The starting design is an antibody Fv directed at YcgZ, a two-component-system connector protein from an unclassified Erwinia. All structures and binding outcomes here are predictions, with no affinity measurements behind them.

Target sequence, possibly a single domain: MRQSGHESENAENHSHFISSPSLPSQQETMGKIVVEILRSGEPLNRKSLCARLLGHLEAASSQEQERHYHQLIELLFGRT

Starting design: VH: QVQLQQSGAELMKPGASVKISCKATGYTFTYSSWEWVKQRPGHGLEWIGEIDFSSGNAHYNEKFKGKATFTADKSSNTAYMQLSSLTSEDSAVYYCARLHKIPNIPVLYWGQGTSVTVSS VL: DIKMTQSPSSMYASLGERVTITCKASQDVNDGVNWFQQKPGKSPKTLIYRADFPMDGVPSRFSGSGSGQDYSLTISSLEYEDMGIYYCLQNEQDPATFGSGTKLEIK

Predicted starting complex, target first:
């Protein structure tokens, strides 16, 4: 239902009512990967980030996962 | 990870045509194409061309226009390359590969190769 | 078409030796260079993409470098499993074009 006296909210705007897994935000995914790299003792740089993102992309099982990681790699290389 | 299985070796006569298949298994990456590459013993590798997975549009290296024809069957996740009017210069190992069209870093995953021998 | 001039065409090296293979493009290819390894009777295996990005699972002794027209693949300490033929590929401009290969043998 559109707004008829309540704020327009998308399920993706809430941390809360998620009853089943949904894709994390771009920030959540990148944050997780950065932490994994730092904890592993690998250098944190574009190469290590890209390698992890490619690994996830190759493990994708849906079009939505594919798009998510594809867009993060685009972001990593700063497409303008 | 995608796995590519190509059809078996072919022994052909000059003037014949041959069709090589390449079946992908595993998750099919949407932003991808099938690539075809020729390798003659001791002569390195030549790019023949590609067919886009989603659109089915084919693009050919000018050297192979009229020699190679690409098709694909999306439902069976199988691509085909037909070589026409075979000569001894067509004797080679032919690879299919899957190109993941990642912006700025396209990545290739290779099939096992198909040997074609043309003898008179 | 962009010509990729790869050298040497073949070489012998000892275990533990540092090995460098070079490719020169006939024009600037903007880091659109990839390196493949092919062992006898096997399909090519991608090692390095975009000049210096290693594929996942590629041993750290392999590294790529270069820019513009001049690119290199280096094996910092040669091991027996590294024998084979190495190719460079430019994919900046169609048609994609390959170097002629470098056969690497252990002496």
């Amino acid at each position: 239902m559109r707004q008829s006296g309540h704020e327009s909210e998308n399920a993706e705007n809430h941390s809360h009512f998620i009853s089943s897994p949904s894709l994390p935000s771009q920030q959540e995914t990148m944050g997780k990967i950065v932490v994994e790299i730092l904890r592993s003792g690998e250098p944190l740089n574009r190469k290590s980030l890209c390698a992890r993102l490619l690994g996830h992309l190759e493990a994708a099982s849906s079009q939505e996962q594919e798009r998510h990681y594809h867009q993060l790699i685009e972001l990593l290389f700063g497409r303008t | 990870q995608v796995q590519l299985q190509q059809s078996g070796a072919e022994l052909m006569k000059p003037g014949a045509s041959v069709k090589i298949s390449c079946k992908a298994t595993g998750y099919t990456f949407t932003y991808s194409s099938w690539e075809w590459v020729k390798q003659r013993p001791g002569h390195g590798l030549e790019w023949i061309g590609e067919i886009d997975f989603s659109s089915g549009n084919a693009h050919y290296n000018e050297k192979f226009k009229g020699k190679a024809t690409f098709t694909a069957d999306k439902s069976s996740n199988t691509a085909y390359m037909q070589l026409s009017s075979l000569t001894s210069e067509d004797s080679a190992v032919y690879y299919c590969a899957r190109l993941h069209k990642i912006p700025n870093i396209p990545v290739l995953y290779w099939g096992q190769g198909t040997s074609v021998t043309v003898s008179s | 078409d962009i010509k990729m001039t790869q050298s040497p065409s073949s070489m012998y090296a000892s275990l533990g030796e540092r090995v460098t293979i070079t490719c020169k493009a006939s024009q600037d290819v903007n880091d659109g260079v990839n390196w493949f390894q092919q062992k006898p009777g096997k399909s090519p295996k991608t090692l390095i993409y975009r000049a210096d990005f290693p594929m996942d699972g590629v041993p750290s002794r392999f590294s790529g470098s270069g820019s513009g027209q001049d690119y290199s693949l280096t094996i910092s300490s040669l091991e027996y499993e590294d024998m084979g033929i190495y190719y460079c590929l430019q994919n900046e401009q169609d048609p994609a074009t390959f170097g002629s290969g470098t056969k690497l043998e252990i002496k």

Residues are numbered sequentially along each chain, not by an antibody scheme. The Fv sits against a helical face of the target. In CDR-H1, heavy-chain Tyr27, Phe29, Thr30 and Tyr31 gather around target Glu66. In CDR-H3, heavy-chain Ile102 and Ile105 cover a hydrophobic patch of target Leu54, Ile73 and Phe77, while heavy-chain Tyr109 hydrogen-bonds to target Glu58. Light-chain Tyr49, Arg50 and Phe53 extend the packing, and light-chain Asp52 forms a salt bridge with target Lys47. This design is the first parent sequence, and only a variant that outranks the parent replaces it.

Round 1 changes heavy-chain Tyr109 to Asp and light-chain Asp52 to Phe. Predicted binding is weaker, and the variant cannot be placed reliably. Asp would bring a negative charge toward target Glu58, and Phe cannot keep the salt bridge to target Lys47. Either could be responsible.

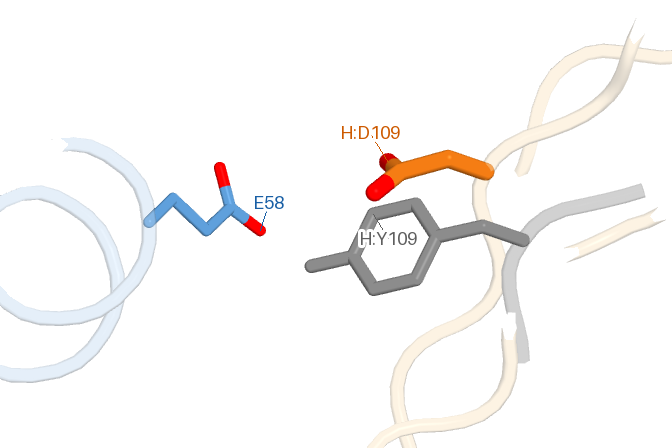
Heavy-chain Tyr109 to Asp beside target Glu58, with the old side chain gray, the new one orange and target residues blue, as in every close-up. Only one of the repeated predictions is pictured each time, with dashes for its possible hydrogen bonds; the text goes by what most predictions agree on, which may be fewer bonds.

Round 2 tries heavy-chain Tyr27 to Phe and heavy-chain Asn104 to Ile. The ranking is about the same, so the parent stays. Without the hydroxyl, Phe27 loses the hydrogen bonds to target Ser62, Gln63 and Glu66 but still lies against that stretch, which suggests those bonds are dispensable. Ile104, like Asn, only grazes target Phe77.

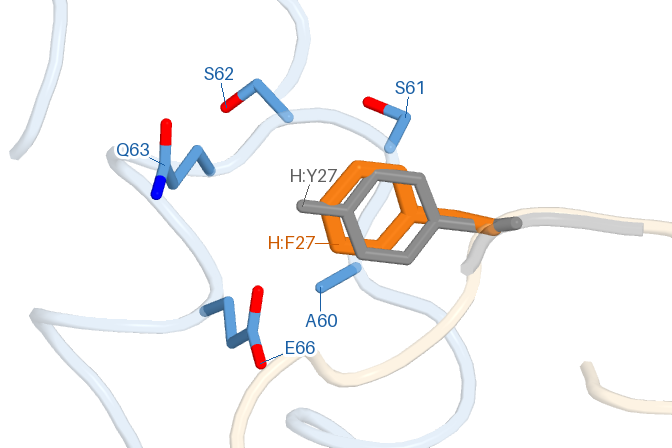
Heavy-chain Tyr27 to Phe with target Ala60, Ser61, Ser62, Gln63 and Glu66.

Round 3 combines heavy-chain Tyr31 to Leu, heavy-chain Asn104 to Asp and light-chain Gly32 to Leu. The predicted effect is roughly neutral, and nothing is kept. Leu31 holds target Glu66 and His70 more loosely than Tyr did, while Asp104 gains a salt bridge to target Arg79, so loss and gain may cancel. Light-chain position 32 makes no lasting contact with either side chain.

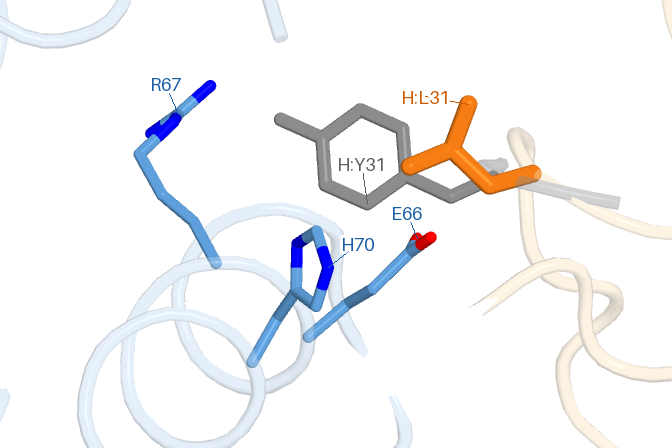
Heavy-chain Tyr31 to Leu with target Glu66, Arg67 and His70.

In round 4, the substitutions are heavy-chain Phe29 to Gln, heavy-chain Tyr31 to Leu and light-chain Gly32 to Leu. Predicted binding is stronger, and all three enter the parent sequence. Gln29 keeps Phe's packing on target Leu57 and Glu66, and its amide adds a hydrogen bond to the Leu57 backbone. Leu31 rests on target Glu66, Arg67 and His70, and light-chain Leu32 reaches target Ser4.

The pose also shifts: heavy-chain Tyr27 loses some contacts, while heavy-chain Glu35, Trp47 and Glu50 engage target Met1. Both leucines appeared in round 3, which points toward Gln29, although that variant also carried Asp104 and so is not a clean comparison.

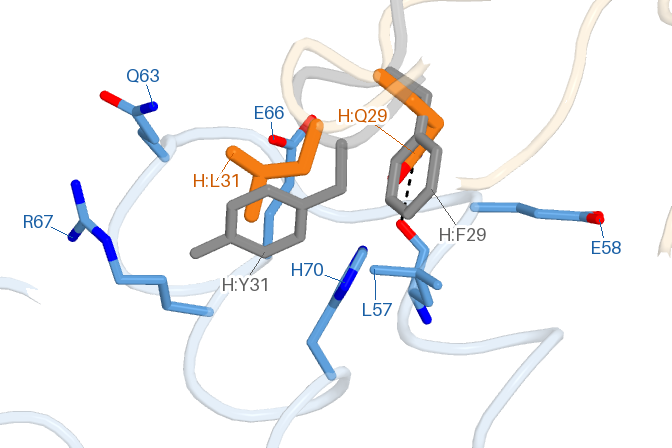
Heavy-chain Phe29 to Gln and Tyr31 to Leu near target Leu57, Glu66 and His70, with the old binder laid onto the new pose.

Round 5 takes heavy-chain Leu31 to Ile, heavy-chain Lys101 to Val and light-chain Arg50 to Phe. The variant ranks lower and has no dependable pose. In the parent, Leu31 and Lys101 hydrogen-bond through their backbones to target Glu66 and His70, and Arg50 leans on target Phe77. Branching close to the backbone might disturb those bonds, but the cause is unresolved.

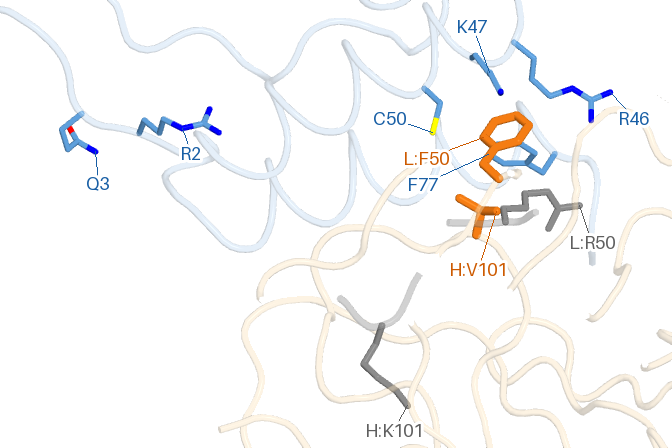
Light-chain Arg50 to Phe and heavy-chain Lys101 to Val, with target residues including Arg2, Gln3, Arg46 and Phe77.

Round 6 brings heavy-chain Glu35 to Ser, heavy-chain Lys101 to His and light-chain Phe53 to Asp. The modelled interface deteriorates sharply, leaving the binding geometry uncertain. The parent's Phe53 lies among target Arg46, Lys47, Cys50 and Phe77. Asp might seem to suit the basic residues, but it gives up a broad nonpolar surface. The changes at Glu35, which touched target Met1, and at Lys101 may also contribute.

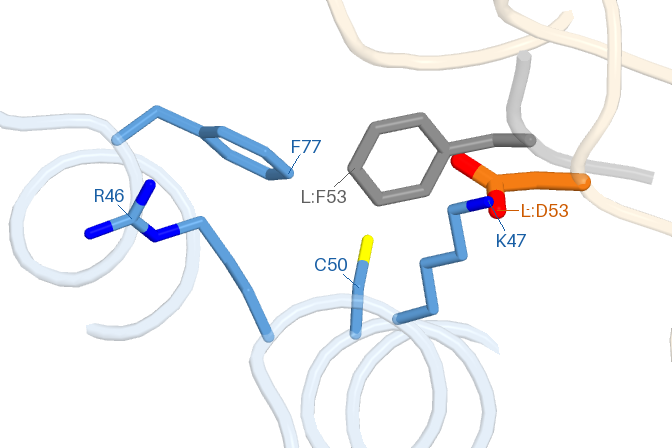
Light-chain Phe53 to Asp with target Arg46, Lys47, Cys50 and Phe77.

Round 7 changes heavy-chain Leu31 to Thr, Lys101 to Tyr and Ile102 to Gln. It comes out far behind in the prediction, without a trustworthy placement. Ile102 had nestled against target Leu57, His70 and Ile73, a largely nonpolar site where an amide is plausibly costly. Its share cannot be separated from the other two.

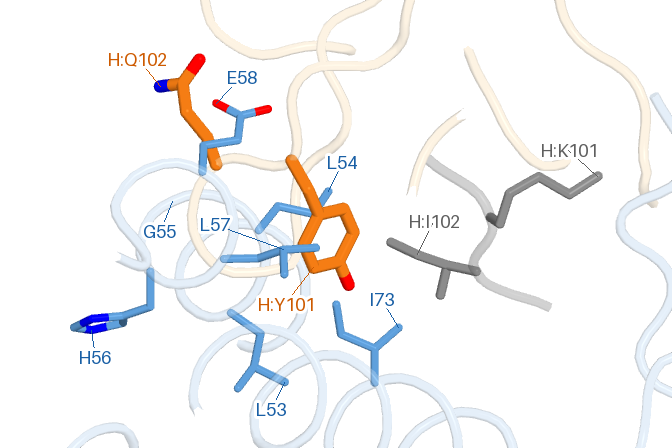
Heavy-chain Lys101 to Tyr and Ile102 to Gln near target Leu54, Leu57, Glu58 and Ile73, with the variant laid onto the earlier design's pose.

Round 8 makes a single substitution, light-chain Tyr49 to Trp. Predicted binding is essentially unchanged, and Tyr stays. The larger ring at this framework position keeps target Cys50 and Leu54 and reaches Phe77 too. However, heavy-chain Leu31, Lys101 and Ile102 lose contacts, perhaps offsetting that gain.

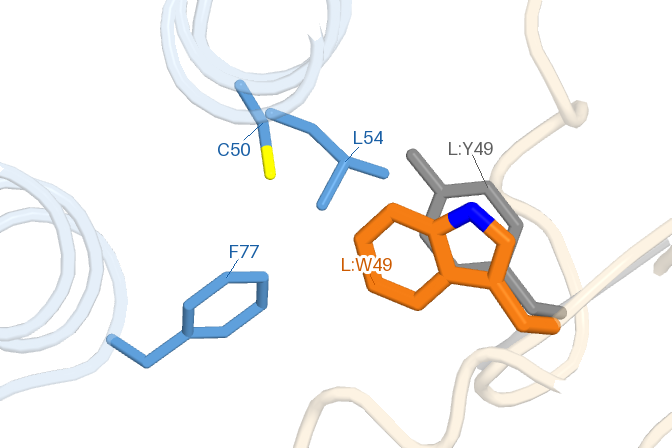
Light-chain Tyr49 to Trp with target Cys50, Leu54 and Phe77.

For round 9, heavy-chain Gln29 goes to Trp, Glu50 to Leu and Lys101 to Asp. The predicted effect is strongly negative, and no reliable pose emerges. Leu cannot reproduce Glu50's hydrogen bond to the backbone of target Met1, Trp crowds in where Gln29 bonded to target Leu57, and Asp reverses a CDR-H3 charge. Any of these could matter.

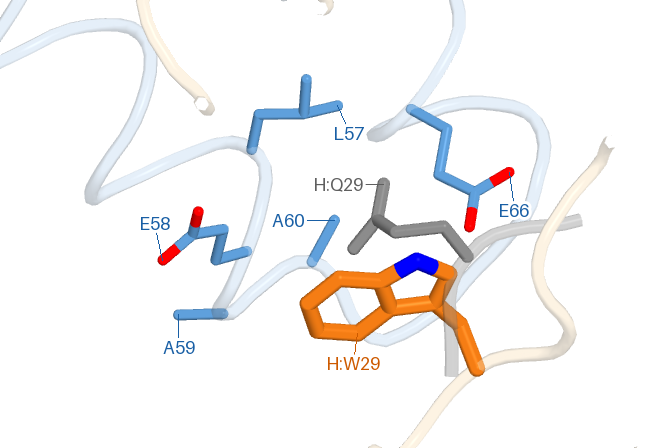
Heavy-chain Gln29 to Trp near target Leu57, Glu58 and Glu66, with the variant laid onto the earlier design's pose.

Round 10 tests heavy-chain Gln29 to Leu, heavy-chain Leu99 to Tyr and light-chain Tyr49 to Arg. The variant ranks lower. Leu29 retains the packing but cannot bond to the backbone of target Leu57. Arg49 leaves target Cys50 and only skims Leu54, and heavy-chain Leu31 slips off target Glu66 and Arg67. New hydrogen bonds from Tyr99 to target Met1 and Gln3 apparently do not compensate.

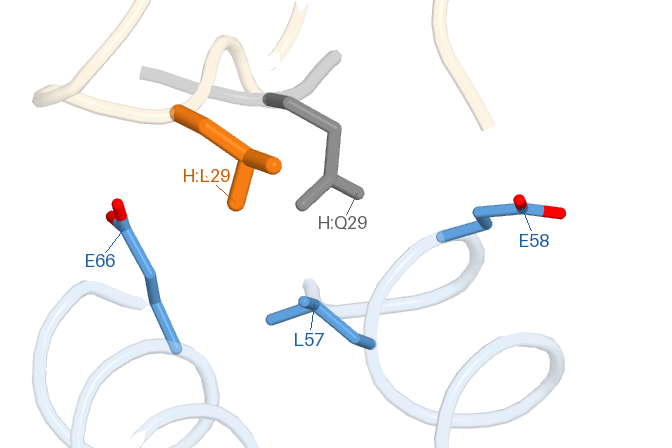
Heavy-chain Gln29 to Leu with target Leu57, Glu58 and Glu66.

Round 11 changes only heavy-chain Ile105 to Val. The modelled interface improves, and Val105 joins the parent sequence. Ile touched target Ile73 and Phe77; Val, one carbon smaller, touches both and Leu54 as well. Heavy-chain Tyr109 also settles against target Glu58. Backbone bonds from CDR-H3 to target Gln3 and some heavy-chain Leu31 packing are lost, so a closer fit in the hydrophobic patch seems to count for more.

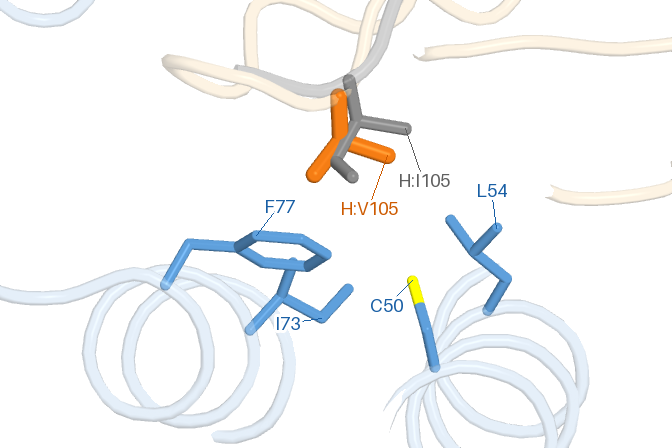
Heavy-chain Ile105 to Val with target Cys50, Leu54, Ile73 and Phe77.

Round 12 introduces heavy-chain Gln29 to His, heavy-chain Tyr109 to Gly and light-chain Arg50 to Asn. Predicted binding is much weaker. His29 preserves the bond to target Leu57, but Gly109 has no side chain to offer target Glu58, and Asn50 no longer reaches target Phe77. The pose moves, and heavy-chain His100 also loses its hydrogen bond to Glu58. Leaving that carboxylate without these partners is a likely cost.

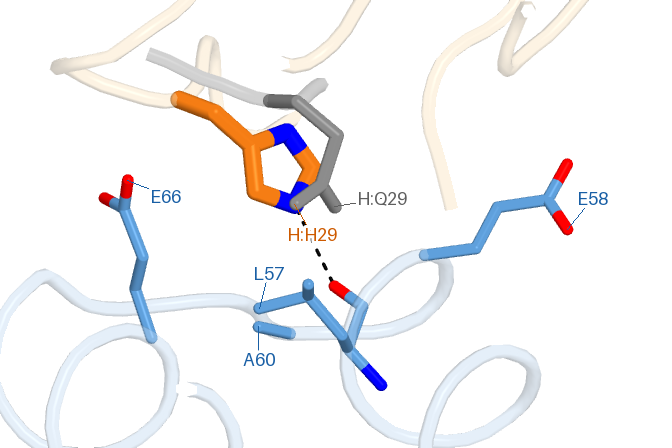
Heavy-chain Gln29 to His with target Leu57, Glu58, Ala60 and Glu66.

In round 13, heavy-chain Gln29 becomes Asn, heavy-chain Pro106 becomes Tyr and light-chain Leu89 becomes Val. The design ranks far lower. Asn has the same amide on a shorter arm, and it loses the bond to target Leu57 along with most of the packing. Positions 106 and 89 have no stable target contact before or after, though they could affect loop shape.

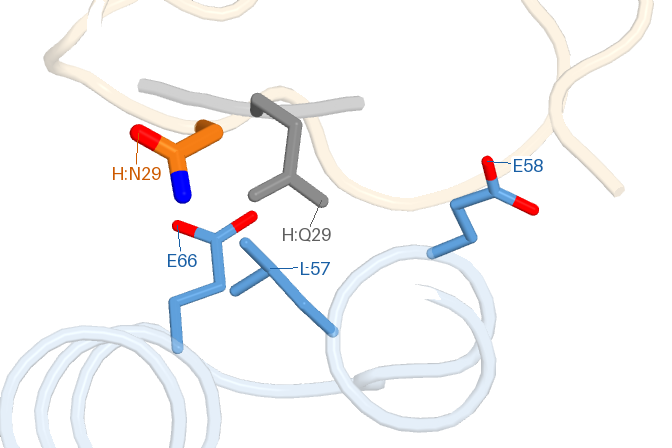
Heavy-chain Gln29 to Asn with target Leu57, Glu58 and Glu66.

Round 14 tests light-chain Tyr49 to Arg alone. It comes out behind in the prediction. Arg still lies on target Leu54 but misses Cys50, and heavy-chain His100 lets go of target Glu58. Since Trp was tolerated, this site appears to prefer a flat ring to a flexible, charged side chain.

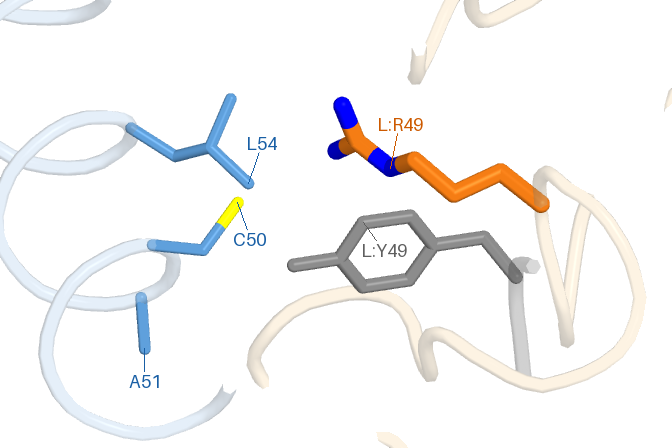
Light-chain Tyr49 to Arg with target Cys50, Ala51 and Leu54.

Round 15 groups heavy-chain Pro103 to Val, light-chain Leu32 to Trp and light-chain Tyr49 to Thr. The predicted effect is large and negative, and the Fv cannot be positioned with confidence. Pro103 sat against target Glu74 and may stiffen CDR-H3, Thr removes the ring covering target Cys50 and Leu54, and Trp adds bulk where Leu32 no longer made a lasting contact. Their effects cannot be told apart.

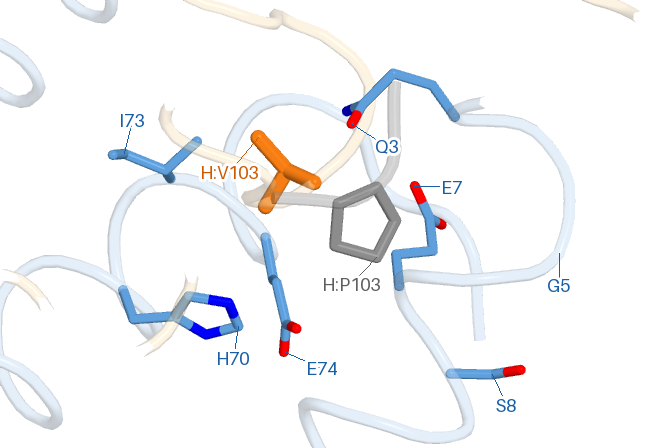
Heavy-chain Pro103 to Val with target residues including Gln3, His70, Ile73 and Glu74.

Round 16 changes heavy-chain Leu99 to His, light-chain Tyr49 to Gly and light-chain Pro54 to Ser. The modelled interface deteriorates. Gly49 abandons target Cys50 and Leu54, Ser54 merely brushes target Lys47, and His99 stays clear of the target. Light-chain Asp52 also loses its salt bridge to Lys47, suggesting that CDR-L2 has loosened.

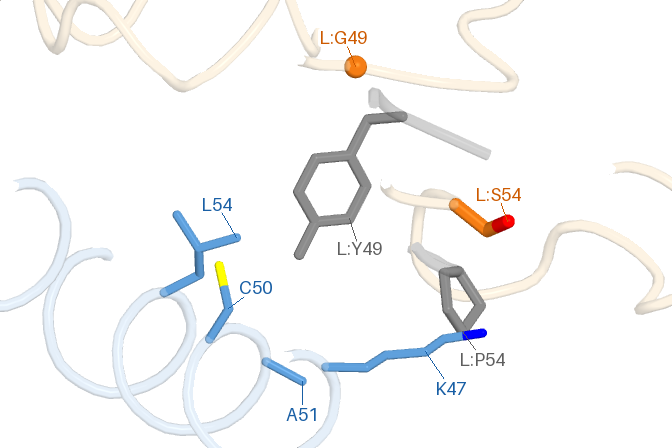
Light-chain Tyr49 to Gly and Pro54 to Ser with target Lys47, Cys50, Ala51 and Leu54.

Round 17 pairs heavy-chain Asn104 to Asp with light-chain Asn91 to Val. Predicted binding is much stronger, and both are carried forward. Asp104 rests on target Phe77 as Asn did, without the salt bridge seen in round 3. Val91 comes lightly against target Met1, Arg2 and Gln3, and light-chain Glu92 gains a hydrogen bond to target Ser4. The target's N-terminus may be better seated, but these modest changes do not fully explain so large a gain, and neither substitution is tested alone.

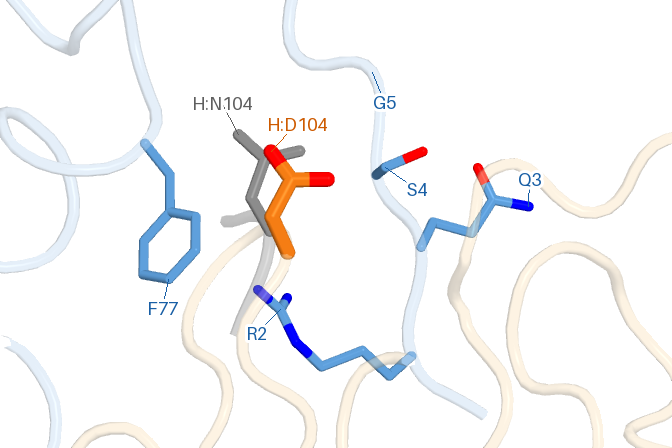
Heavy-chain Asn104 to Asp with target Arg2, Gln3, Ser4, Gly5 and Phe77.

Round 18 tries heavy-chain His100 to Leu and light-chain Tyr49 to Val. The variant ranks lower. Leu100 trades a hydrogen bond to target Glu58 for packing on target Leu57, while Val49 scarcely reaches target Leu54. Both losses echo earlier rounds, and either could account for the decline.

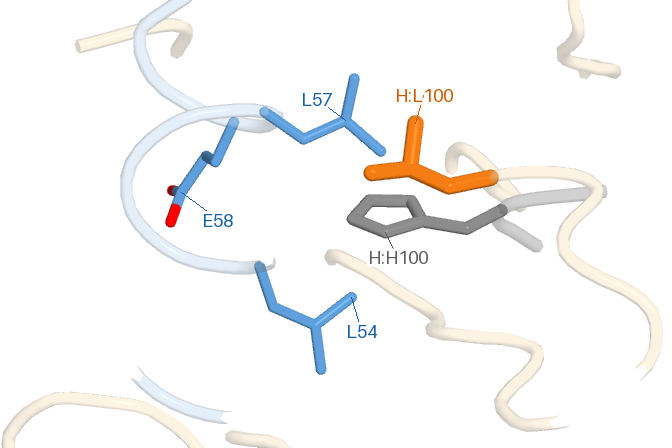
Heavy-chain His100 to Leu with target Leu54, Leu57 and Glu58.

The best design is therefore the round 17 variant, which ranks far above the start and has a confidently predicted interface. It carries heavy-chain Phe29 to Gln, Tyr31 to Leu, Asn104 to Asp and Ile105 to Val, plus light-chain Gly32 to Leu and Asn91 to Val.

Final design: VH: QVQLQQSGAELMKPGASVKISCKATGYTQTLSSWEWVKQRPGHGLEWIGEIDFSSGNAHYNEKFKGKATFTADKSSNTAYMQLSSLTSEDSAVYYCARLHKIPDVPVLYWGQGTSVTVSS VL: DIKMTQSPSSMYASLGERVTITCKASQDVNDLVNWFQQKPGKSPKTLIYRADFPMDGVPSRFSGSGSGQDYSLTISSLEYEDMGIYYCLQVEQDPATFGSGTKLEIK

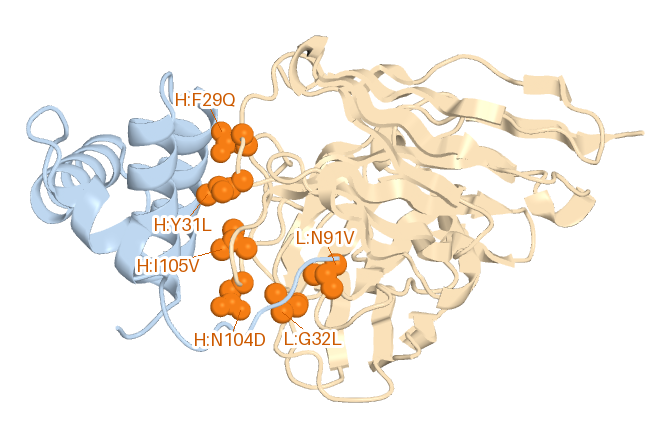
The whole final complex, with the target pale blue, the binder pale orange and side chains that differ from the start as orange spheres.

Against this target, the predictions favor close nonpolar packing on Cys50, Leu54, Ile73 and Phe77. Heavy-chain Ile102, Val105 and Val107 supply it, with Val preferred to Ile at 105, alongside aromatic rings at light-chain 49 and 53. Around that patch, they favor polar partners of the right reach: heavy-chain Gln29 for the target Leu57 backbone, heavy-chain Thr30 for target Glu66, heavy-chain His100 and Tyr109 for target Glu58, and light-chain Asp52 for target Lys47. Heavy-chain Trp47 and Glu50 and light-chain Glu92 hold the target's N-terminus, and heavy-chain Asp104 and light-chain Val91 are best kept as a pair.

The predictions argue against Arg at light-chain 49. More tentatively, because these changes came in groups, they also disfavor small residues there, polar residues in the hydrophobic contacts, removal of the partners of target Glu58, and replacement of heavy-chain Gln29 or Lys101.